# Fitting a nanobody to a Streptomyces DUF302 domain-containing protein

The surface the nanobody covers is a patch of strands and loops on a DUF302 domain-containing protein from Streptomyces, where hydrophobic, polar and charged side chains mix.

Target, possibly one domain of the protein: MTAPRTITLSTVDHGNVTVPEPSWCTGHDGQQPGHRVDIVHKGPDIVLGFLGAEVLAAGLAQCPFTTVAGPELGGPTVGVSVYPPGRVLTPVALYDLAATLDTYADRLRALADELTAILAGGEH

Starting nanobody: QVQLVETGGGLVQPGGSLRLSCTASGFNFSNFAMNWVRQAPGKGLEWLSGINAGSYFKSYADSVKGRFTISRDNAKNTLYLQMNSLQPDDTAVYFCARDAFPFGGFYLDYLAYWGQGTQVTVSS

Backbone model:
């Protein structure tokens, strides 16, 4: 059995604050102290890249002292930060996003079929 | 204390350009998405553009897409808006705003800290 990992972070409003350090957190290097409510744990992003561009990114995030909450925002519980939408998603919302992406992939295949027909007709 | 200070507004002729700057202090600038919002005389707030902490996602309202460019310099704690092809209906007070939530979104309702604004006037 191991003790939970912790980290101590300096804050401008609460001195030093000790919080659990989740195993997925990439760390807190090199930044000036902020407010306690701004403490964040962030995991690595999974990134959809295409032709040298990053078009979507998602990763675990938690702000344990945040006062912001909403249906999509998760509050102080761990969630998934997604860009470009700019939301921190609950598990249900993340599965809904995945289903939306599946549907969009079908729409791209249909558009590729349409383009193929256009090019076969010699109208380009 | 979170502070955001906009500069670079002024009077410009139609078709002209301005570059707005927003200098941030009192928080870890590199952990937050940043946004530009404007308010035209007698109108509500209009979100214009957002940029994520890592600068690899940038988003624009349709009204400014192709004409305005958001950027940031995390080493200088500074957010920028390059505005080209300005027209009289771009006349407004321009605000920079920080998300309430580290790694949060590009939504007007989630913007917790605002600058005082800088006036941009486009007229002959």
């Amino acid at each position: 059995m191991t003790a939970p990992r912790t980290i101590t972070l300096s804050t401008v409003d609460h001195g030093n604050v000790t919080v659990p350090e989740p195993s997925w957190c990439t760390g807190h290097d090199g930044q000036q102290p902020g407010h306690r409510v701004d403490i964040v744990h962030k995991g690595p992003d999974i990134v959809l890249g295409f032709l040298g561009a990053e078009v979507l990114a998602a990763g675990l995030a938690q702000c344990p002292f945040t006062t912001v909450a909403g249906p999509e925002l998760g509050g102080p519980t761990v969630g998934v930060s997604v860009y470009p939408p700019g939301r921190v998603l609950t598990p249900v919302a993340l599965y809904d996003l995945a289903a939306t992406l599946d549907t969009y992939a079908d729409r791209l295949r249909a558009l590729a079929d349409e383009l193929t027909a256009i090019l076969a007709g010699g109208e380009h | 204390q979170v502070q955001l200070v906009e500069t670079g507004g002024g009077l410009v002729q139609p078709g002209g350009s301005l570059r707005l700057s927003c200098t941030a202090s009192g928080f870890n600038f590199s952990n937050f998405a940043m946004n530009w919002v404007r308010q035209a005389p007698g109108k509500g707030l209009e979100w214009l553009s957002g940029i994520n902490a890592g600068s690899y996602f940038k988003s624009y309202a349709d009204s400014v897409k192709g004409r305005f460019t958001i950027s940031r310099d995390n080493a200088k704690n500074t957010l920028y808006l390059q505005m080209n092809s300005l027209q009289p209906d771009d006349t407004a007070v321009y605000f920079c705003a920080r998300d309430a939530f580290p790694f949060g979104g590009f939504y007007l309702d989630y913007l917790a800290y605002w600058g005082q604004g800088t006036q941009v006037t486009v007229s002959s």

All structures and binding effects here are computed, not measured, and may be mistaken. Numbering is sequential along each chain, and CDR1, CDR2 and CDR3 are the nanobody's binding loops. Each trial alters the baseline, the best design so far, and is compared with it.

## Trial 1: Arginine in place of Phe106

Q: The starting nanobody has no reliable placement on the target. Does trading a CDR3 ring for a positive charge help?

A: No, computed binding goes down. The placement stays uncertain, so contacts cannot explain why.

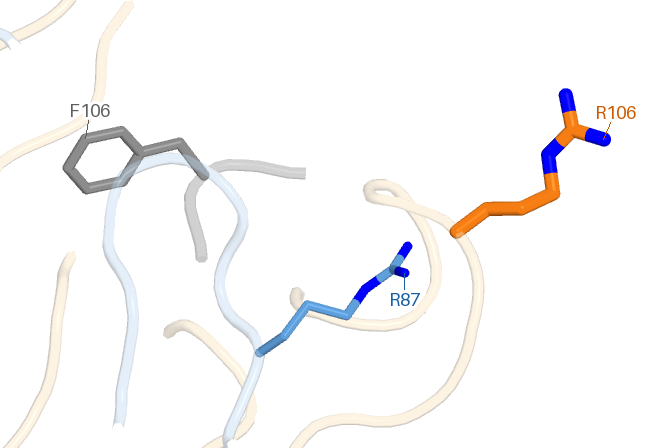
Arginine (orange) in place of Phe106 (gray) near target Arg87 (blue), with the old binder laid onto the new pose. Each close-up shows one of several predicted models, with close polar atoms joined by dashes; the text follows the consensus of the predictions, so the two can differ.

## Trial 2: Proline in place of Gly104

Q: This CDR3 glycine has no dependable contacts. What happens when proline restricts its backbone?

A: The variant ranks lower and still cannot be placed reliably. Proline may forbid a useful backbone shape or hydrogen bond.

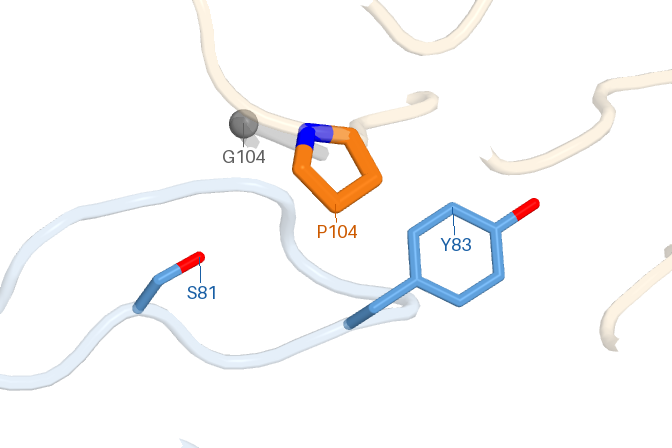
Proline in place of Gly104 near target Ser81 and Tyr83, with the old binder laid onto the new pose.

## Trial 3: Proline in place of Gly105

Q: The next glycine's contacts are equally uncertain. How does proline fare here?

A: Computed binding goes up, and Pro105 enters the baseline. It only grazes target Pro85, Gly86 and Arg87, so the benefit probably comes from shaping the loop.

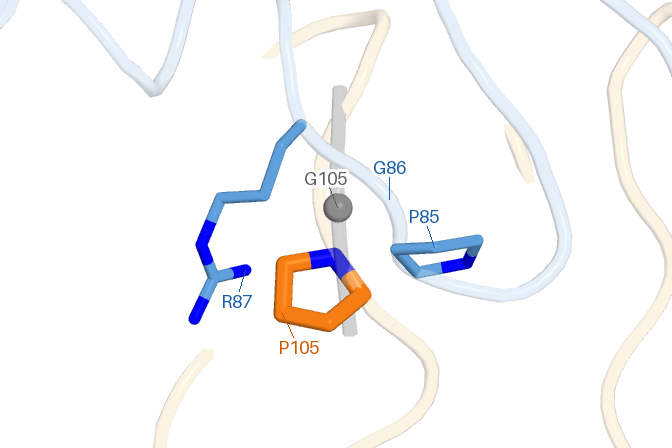
Proline in place of Gly105 near target Pro85, Gly86 and Arg87.

## Trial 4: Aspartate in place of Asn52, methionine in place of Phe57

Q: Both old CDR2 residues rest against target Tyr83, and Phe57 also covers target Glu54 through Ala57 and Pro84. Can an acid and a flexible chain stand in?

A: The pair is predicted to be strongly deleterious, and the placement becomes unreliable. Losing the broad ring or burying a charge could be responsible.

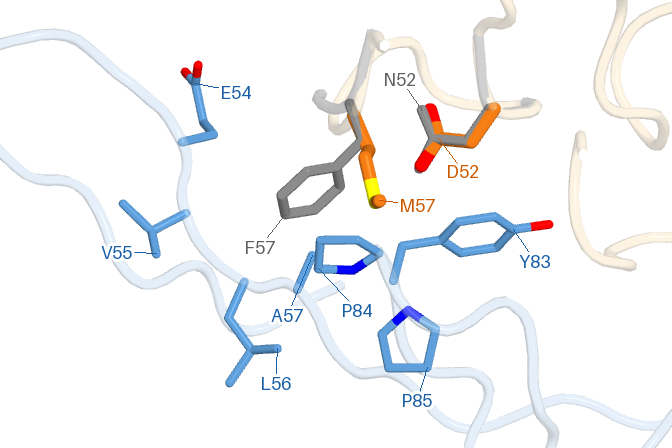
Aspartate and methionine in place of Asn52 and Phe57, laid onto the earlier pose near target Glu54, Val55, Tyr83 and Pro84.

## Trial 5: Aspartate in place of Ser30, histidine in place of Tyr56

Q: Ser30 in CDR1 brushes target Gln31, while Tyr56 in CDR2 lies against target Asp45, Val47 and Glu54. What do an acid and a smaller ring do?

A: The variant ranks higher and becomes the baseline. Asp30 packs against Gln31, His56 keeps Asp45 and Val47, and binder Asn28 and Asn31 gain hydrogen bonds. CDR1 may sit better, though neither substitution is isolated.

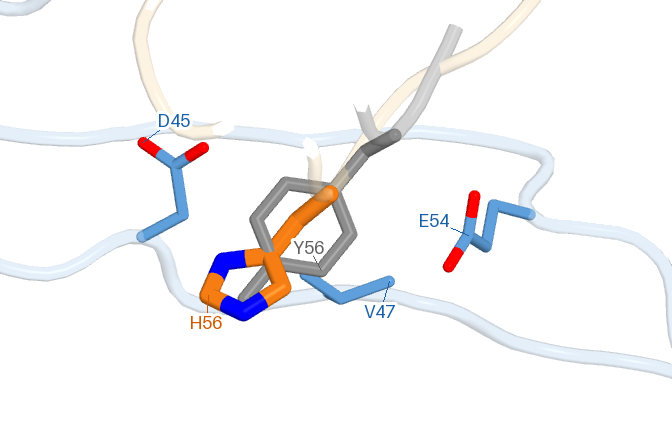
Histidine in place of Tyr56 near target Asp45, Val47 and Glu54.

## Trial 6: Arginine in place of Gly54, leucine in place of Phe103

Q: Gly54 in CDR2 has no lasting contact. Phe103 in CDR3 touches target Val40, Lys42, Ala61, Cys63, Ser81 and Val88, and its backbone hydrogen-bonds to Tyr83. What if one grows and the other shrinks?

A: Computed binding goes up sharply, and both substitutions are kept. Arg54 forms a salt bridge with target Asp45, a hydrogen bond to the Gly43 backbone and packing with Lys42. Leu103 retains Val40, Val88 and the backbone bond. The new charge pair is a plausible cause, but leucine may contribute.

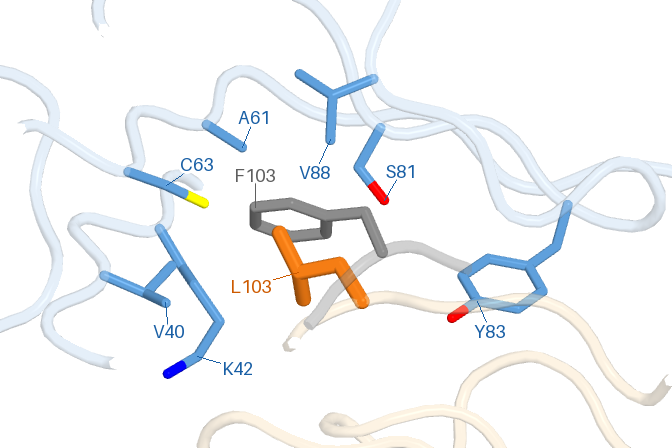
Leucine in place of Phe103 near target Val40, Lys42, Tyr83 and Val88.

## Trial 7: Tyrosine in place of Phe32

Q: Phe32 in CDR1 leans on target Asp38. Is an added hydroxyl welcome?

A: It is predicted to destabilize the complex greatly, although Tyr32 keeps the packing and hydrogen-bonds to Asp38. Binder Phe27 loses its backbone bond to target Gln32. Perhaps the new bond cannot repay shifting the loop and stripping water from polar groups.

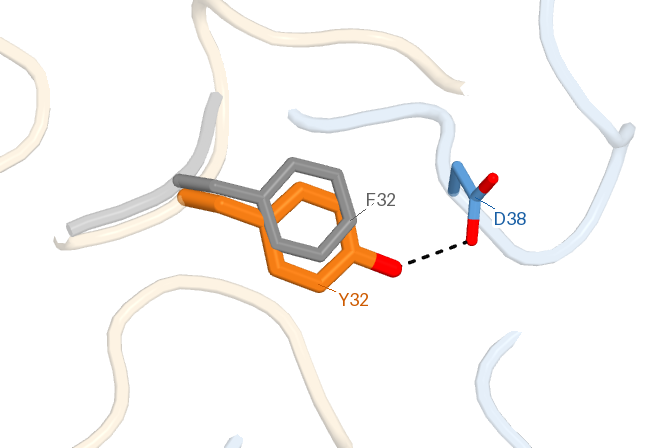
Tyrosine in place of Phe32 beside target Asp38.

## Trial 8: Threonine in place of Lys58, histidine in place of Phe101

Q: Lys58 in CDR2 holds target Glu54 by a salt bridge and a backbone hydrogen bond, while Phe101 in CDR3 meets target Val68. Are they replaceable?

A: This variant ranks far lower. Thr58 lets go, while His101 keeps Val68 and adds target Cys63, Leu73 and Gly74. The lost charge pair, or a polar ring among hydrophobic neighbors, may outweigh those additions.

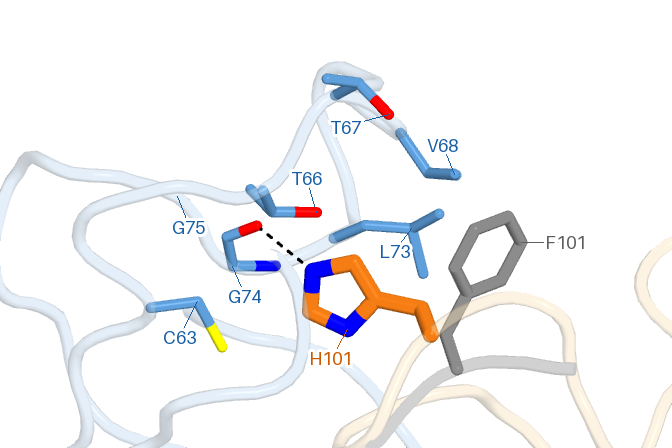
Histidine in place of Phe101 near target Cys63, Val68, Leu73 and Gly74.

## Trial 9: Tyrosine in place of Phe101, arginine in place of Leu103

Q: Phe101 touches target Val68, and Leu103 touches target Val40 and Val88. How do more polar side chains fare?

A: Computed binding goes down steeply, leaving no trustworthy pose. Arginine's charge probably suits the valines poorly, though tyrosine may share the blame.

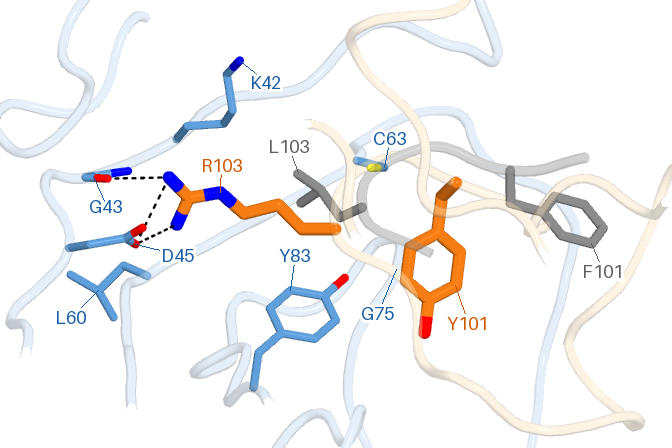
Tyrosine and arginine in place of Phe101 and Leu103 near target Lys42, Asp45, Cys63 and Tyr83.

## Trial 10: Glutamine in place of Asn28, methionine in place of Phe106

Q: Asn28 in CDR1 skims target Gln31 through His35 and Asp38, while Phe106 rests on target Tyr83. Do more flexible side chains matter?

A: The pair is predicted to be roughly neutral, so the baseline stays. Gln28 packs into that loop and bonds to the His35 backbone, while Met106 keeps Tyr83. The gains may be offset by binder Phe27 losing its bond to target Gln32.

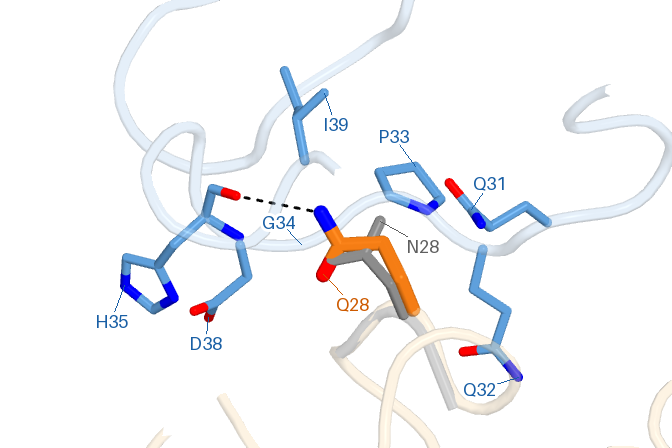
Glutamine in place of Asn28 near target Gln31, Gly34, His35 and Asp38.

## Trial 11: Isoleucine in place of Asn31, leucine in place of Phe32

Q: Asn31 touches target Val40 and hydrogen-bonds to target Lys42 and the backbone of Asp38, the residue Phe32 leans on. Can both CDR1 positions turn aliphatic?

A: The change is predicted to be severely deleterious, and no dependable placement remains. Lost hydrogen bonds, isoleucine's bulk or the missing ring could each matter.

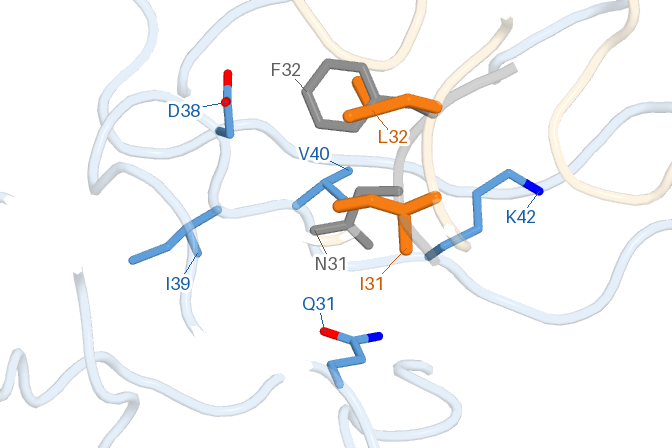
Isoleucine and leucine in place of Asn31 and Phe32 near target Asp38, Val40 and Lys42.

## Trial 12: Tryptophan in place of Phe27, glycine in place of Asn52, phenylalanine in place of His56

Q: Phe27's backbone bonds to target Gln32, Asn52 meets target Tyr83, and His56 touches target Val47 and hydrogen-bonds to Asp45. What follows from replacing all three?

A: The design ranks much lower. Trp27 and Gly52 make only glancing contact, and Phe56 holds nothing steadily. The cost may be spread across both loops.

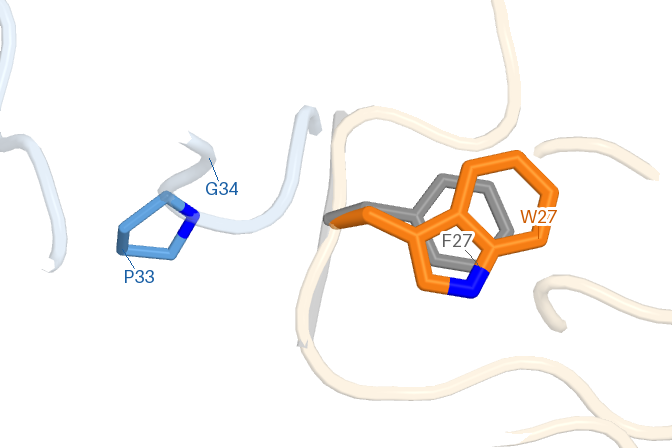
Tryptophan in place of Phe27 near target Pro33 and Gly34.

## Trial 13: Asparagine in place of Phe27, threonine in place of Pro105

Q: Phe27 reaches target Gln32 through its backbone, and Pro105 now sits against target Gly86. Will small polar residues serve?

A: They are predicted to destabilize the complex markedly, and the pose becomes uncertain. Either old residue may be supporting its loop's shape.

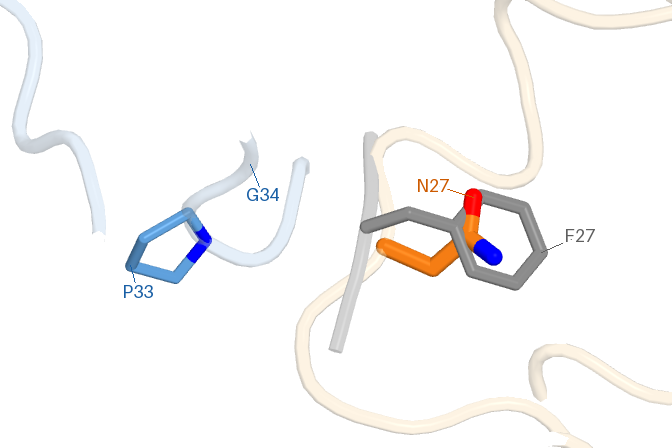
Asparagine in place of Phe27 near target Pro33 and Gly34.

## Trial 14: Phenylalanine in place of Pro105

Q: Pro105 offers target Gly86 a small ring. What does a large aromatic one do?

A: Computed binding goes far down. Phe105 reaches target Tyr83 and Pro84, but binder Phe106 loses Tyr83 and Lys58 loses its salt bridge. Proline's backbone constraint seems worth more than the new packing.

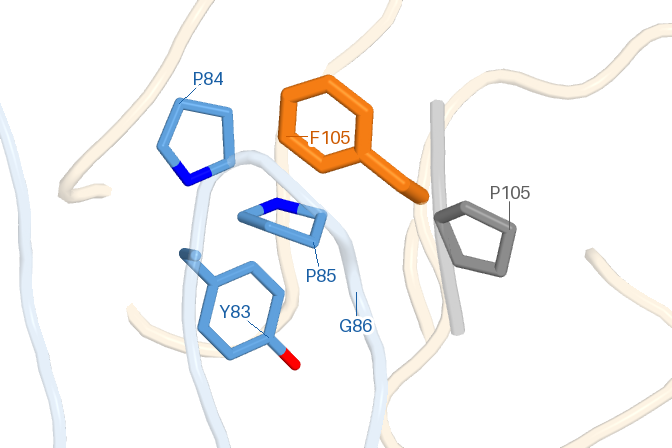
Phenylalanine in place of Pro105 near target Tyr83 through Gly86.

## Trial 15: Valine in place of Asn31, aspartate in place of Ala53, asparagine in place of Tyr110

Q: Asn31 engages target Asp38, Val40 and Lys42, Ala53 in CDR2 has no regular partner, and Tyr110 in CDR3 grazes target Arg87. How does this combination fare?

A: It is predicted to stabilize the complex and becomes the baseline. Val31 packs against Val40, Asp53 forms a salt bridge with Lys42, and Asn110 makes no lasting contact. Asp53 plausibly takes over the lysine from Asn31, though the contributions are not separated.

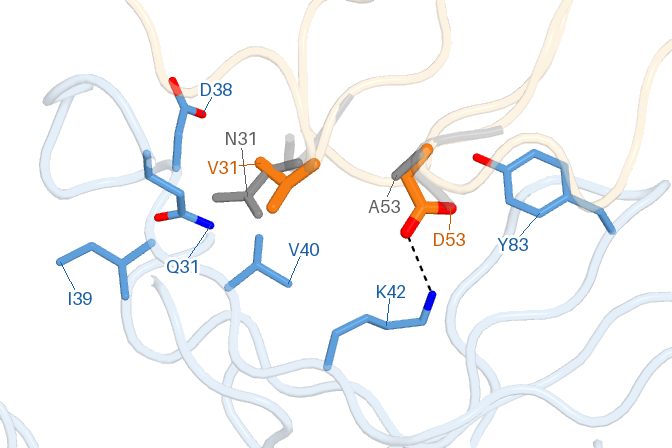
Valine and aspartate in place of Asn31 and Ala53 near target Asp38, Val40 and Lys42.

## Trial 16: Arginine in place of Gly26, serine in place of Asp30, valine in place of Leu103

Q: In CDR1, Gly26's backbone bonds to target Gln32 and Asp30 to target Gln31. Leu103 meets target Lys42, Tyr83 and Val88. What does resizing them do?

A: The variant ranks far lower. Arg26 and Ser30 merely brush their glutamines, and Val103 keeps only Lys42. Lost hydrogen bonds and valine's shorter reach are likely causes.

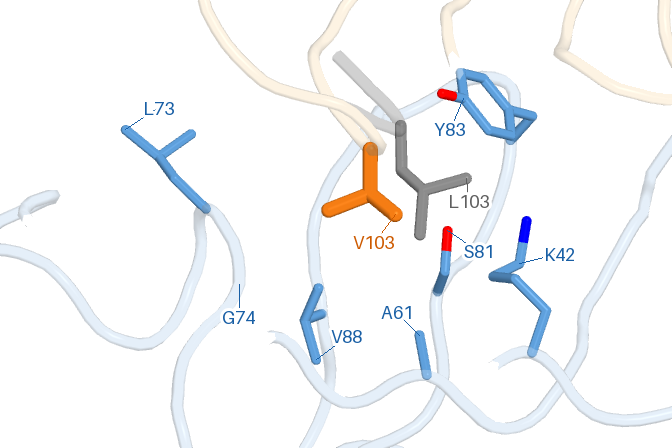
Valine in place of Leu103 near target Lys42, Tyr83 and Val88.

## Trial 17: Glycine in place of Ala33, tyrosine in place of His56

Q: Ala33 in CDR1 lightly touches target Tyr83, while His56 contacts target Val47 and hydrogen-bonds to Asp45. What if a methyl goes and tyrosine returns?

A: Computed binding goes down substantially. Gly33 has no steady partner, and Tyr56 lies against target Asp45, Val47 and Glu54 without the hydrogen bond. That loss or a looser CDR1 may explain it.

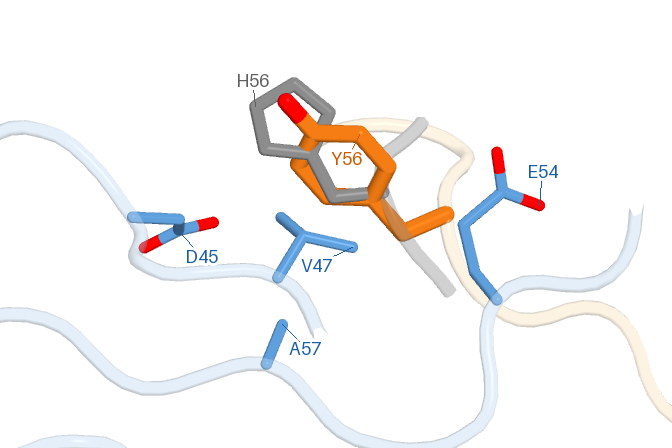
Tyrosine in place of His56 near target Asp45, Val47 and Glu54.

## What this target wants from a binder

The best design comes from trial 15. It ranks far higher than the start and has a confidently predicted interface, carrying the substituted residues Asp30, Val31, Asp53, Arg54, His56, Leu103, Pro105 and Asn110.

Final nanobody: QVQLVETGGGLVQPGGSLRLSCTASGFNFDVFAMNWVRQAPGKGLEWLSGINDRSHFKSYADSVKGRFTISRDNAKNTLYLQMNSLQPDDTAVYFCARDAFPLGPFYLDNLAYWGQGTQVTVSS

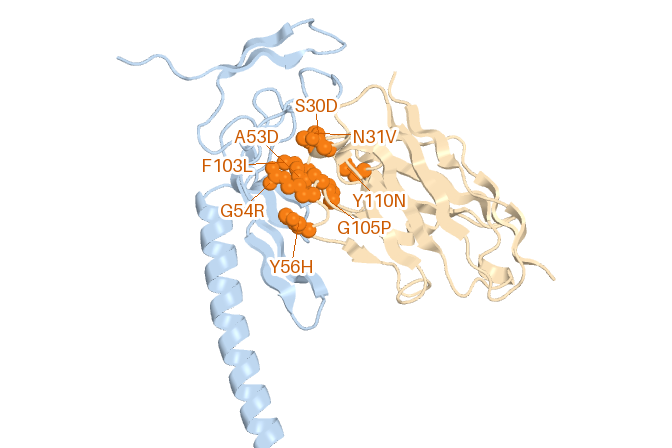
The final complex, with the target pale blue, the binder pale orange and side chains that differ from the start as orange spheres.

In CDR2, the predictions favor complementary charges: an acid at 53 for target Lys42, and arginine at 54 with a hydrogen-bonding histidine at 56 for target Asp45. Binder Asn52 and Phe57 lie against target Tyr83.

In CDR3, they favor hydrophobic side chains, with Phe101 on target Val68 and Leu103 on target Val88. The backbones of Leu103 and Gly104 hydrogen-bond to target Tyr83, and proline suits 105 but not 104.

In CDR1, they favor Gly26 beside target Gln32, Asp30 bonded to target Gln31, Val31 on target Val40 and Phe32 against target Asp38.

Many of these preferences rest on combined substitutions. The clearest things to avoid, each tested alone, are tyrosine at 32, proline at 104, phenylalanine at 105 and arginine at 106. Overall, the predictions favor keeping loop shape and matching chemistry over simply adding contacts.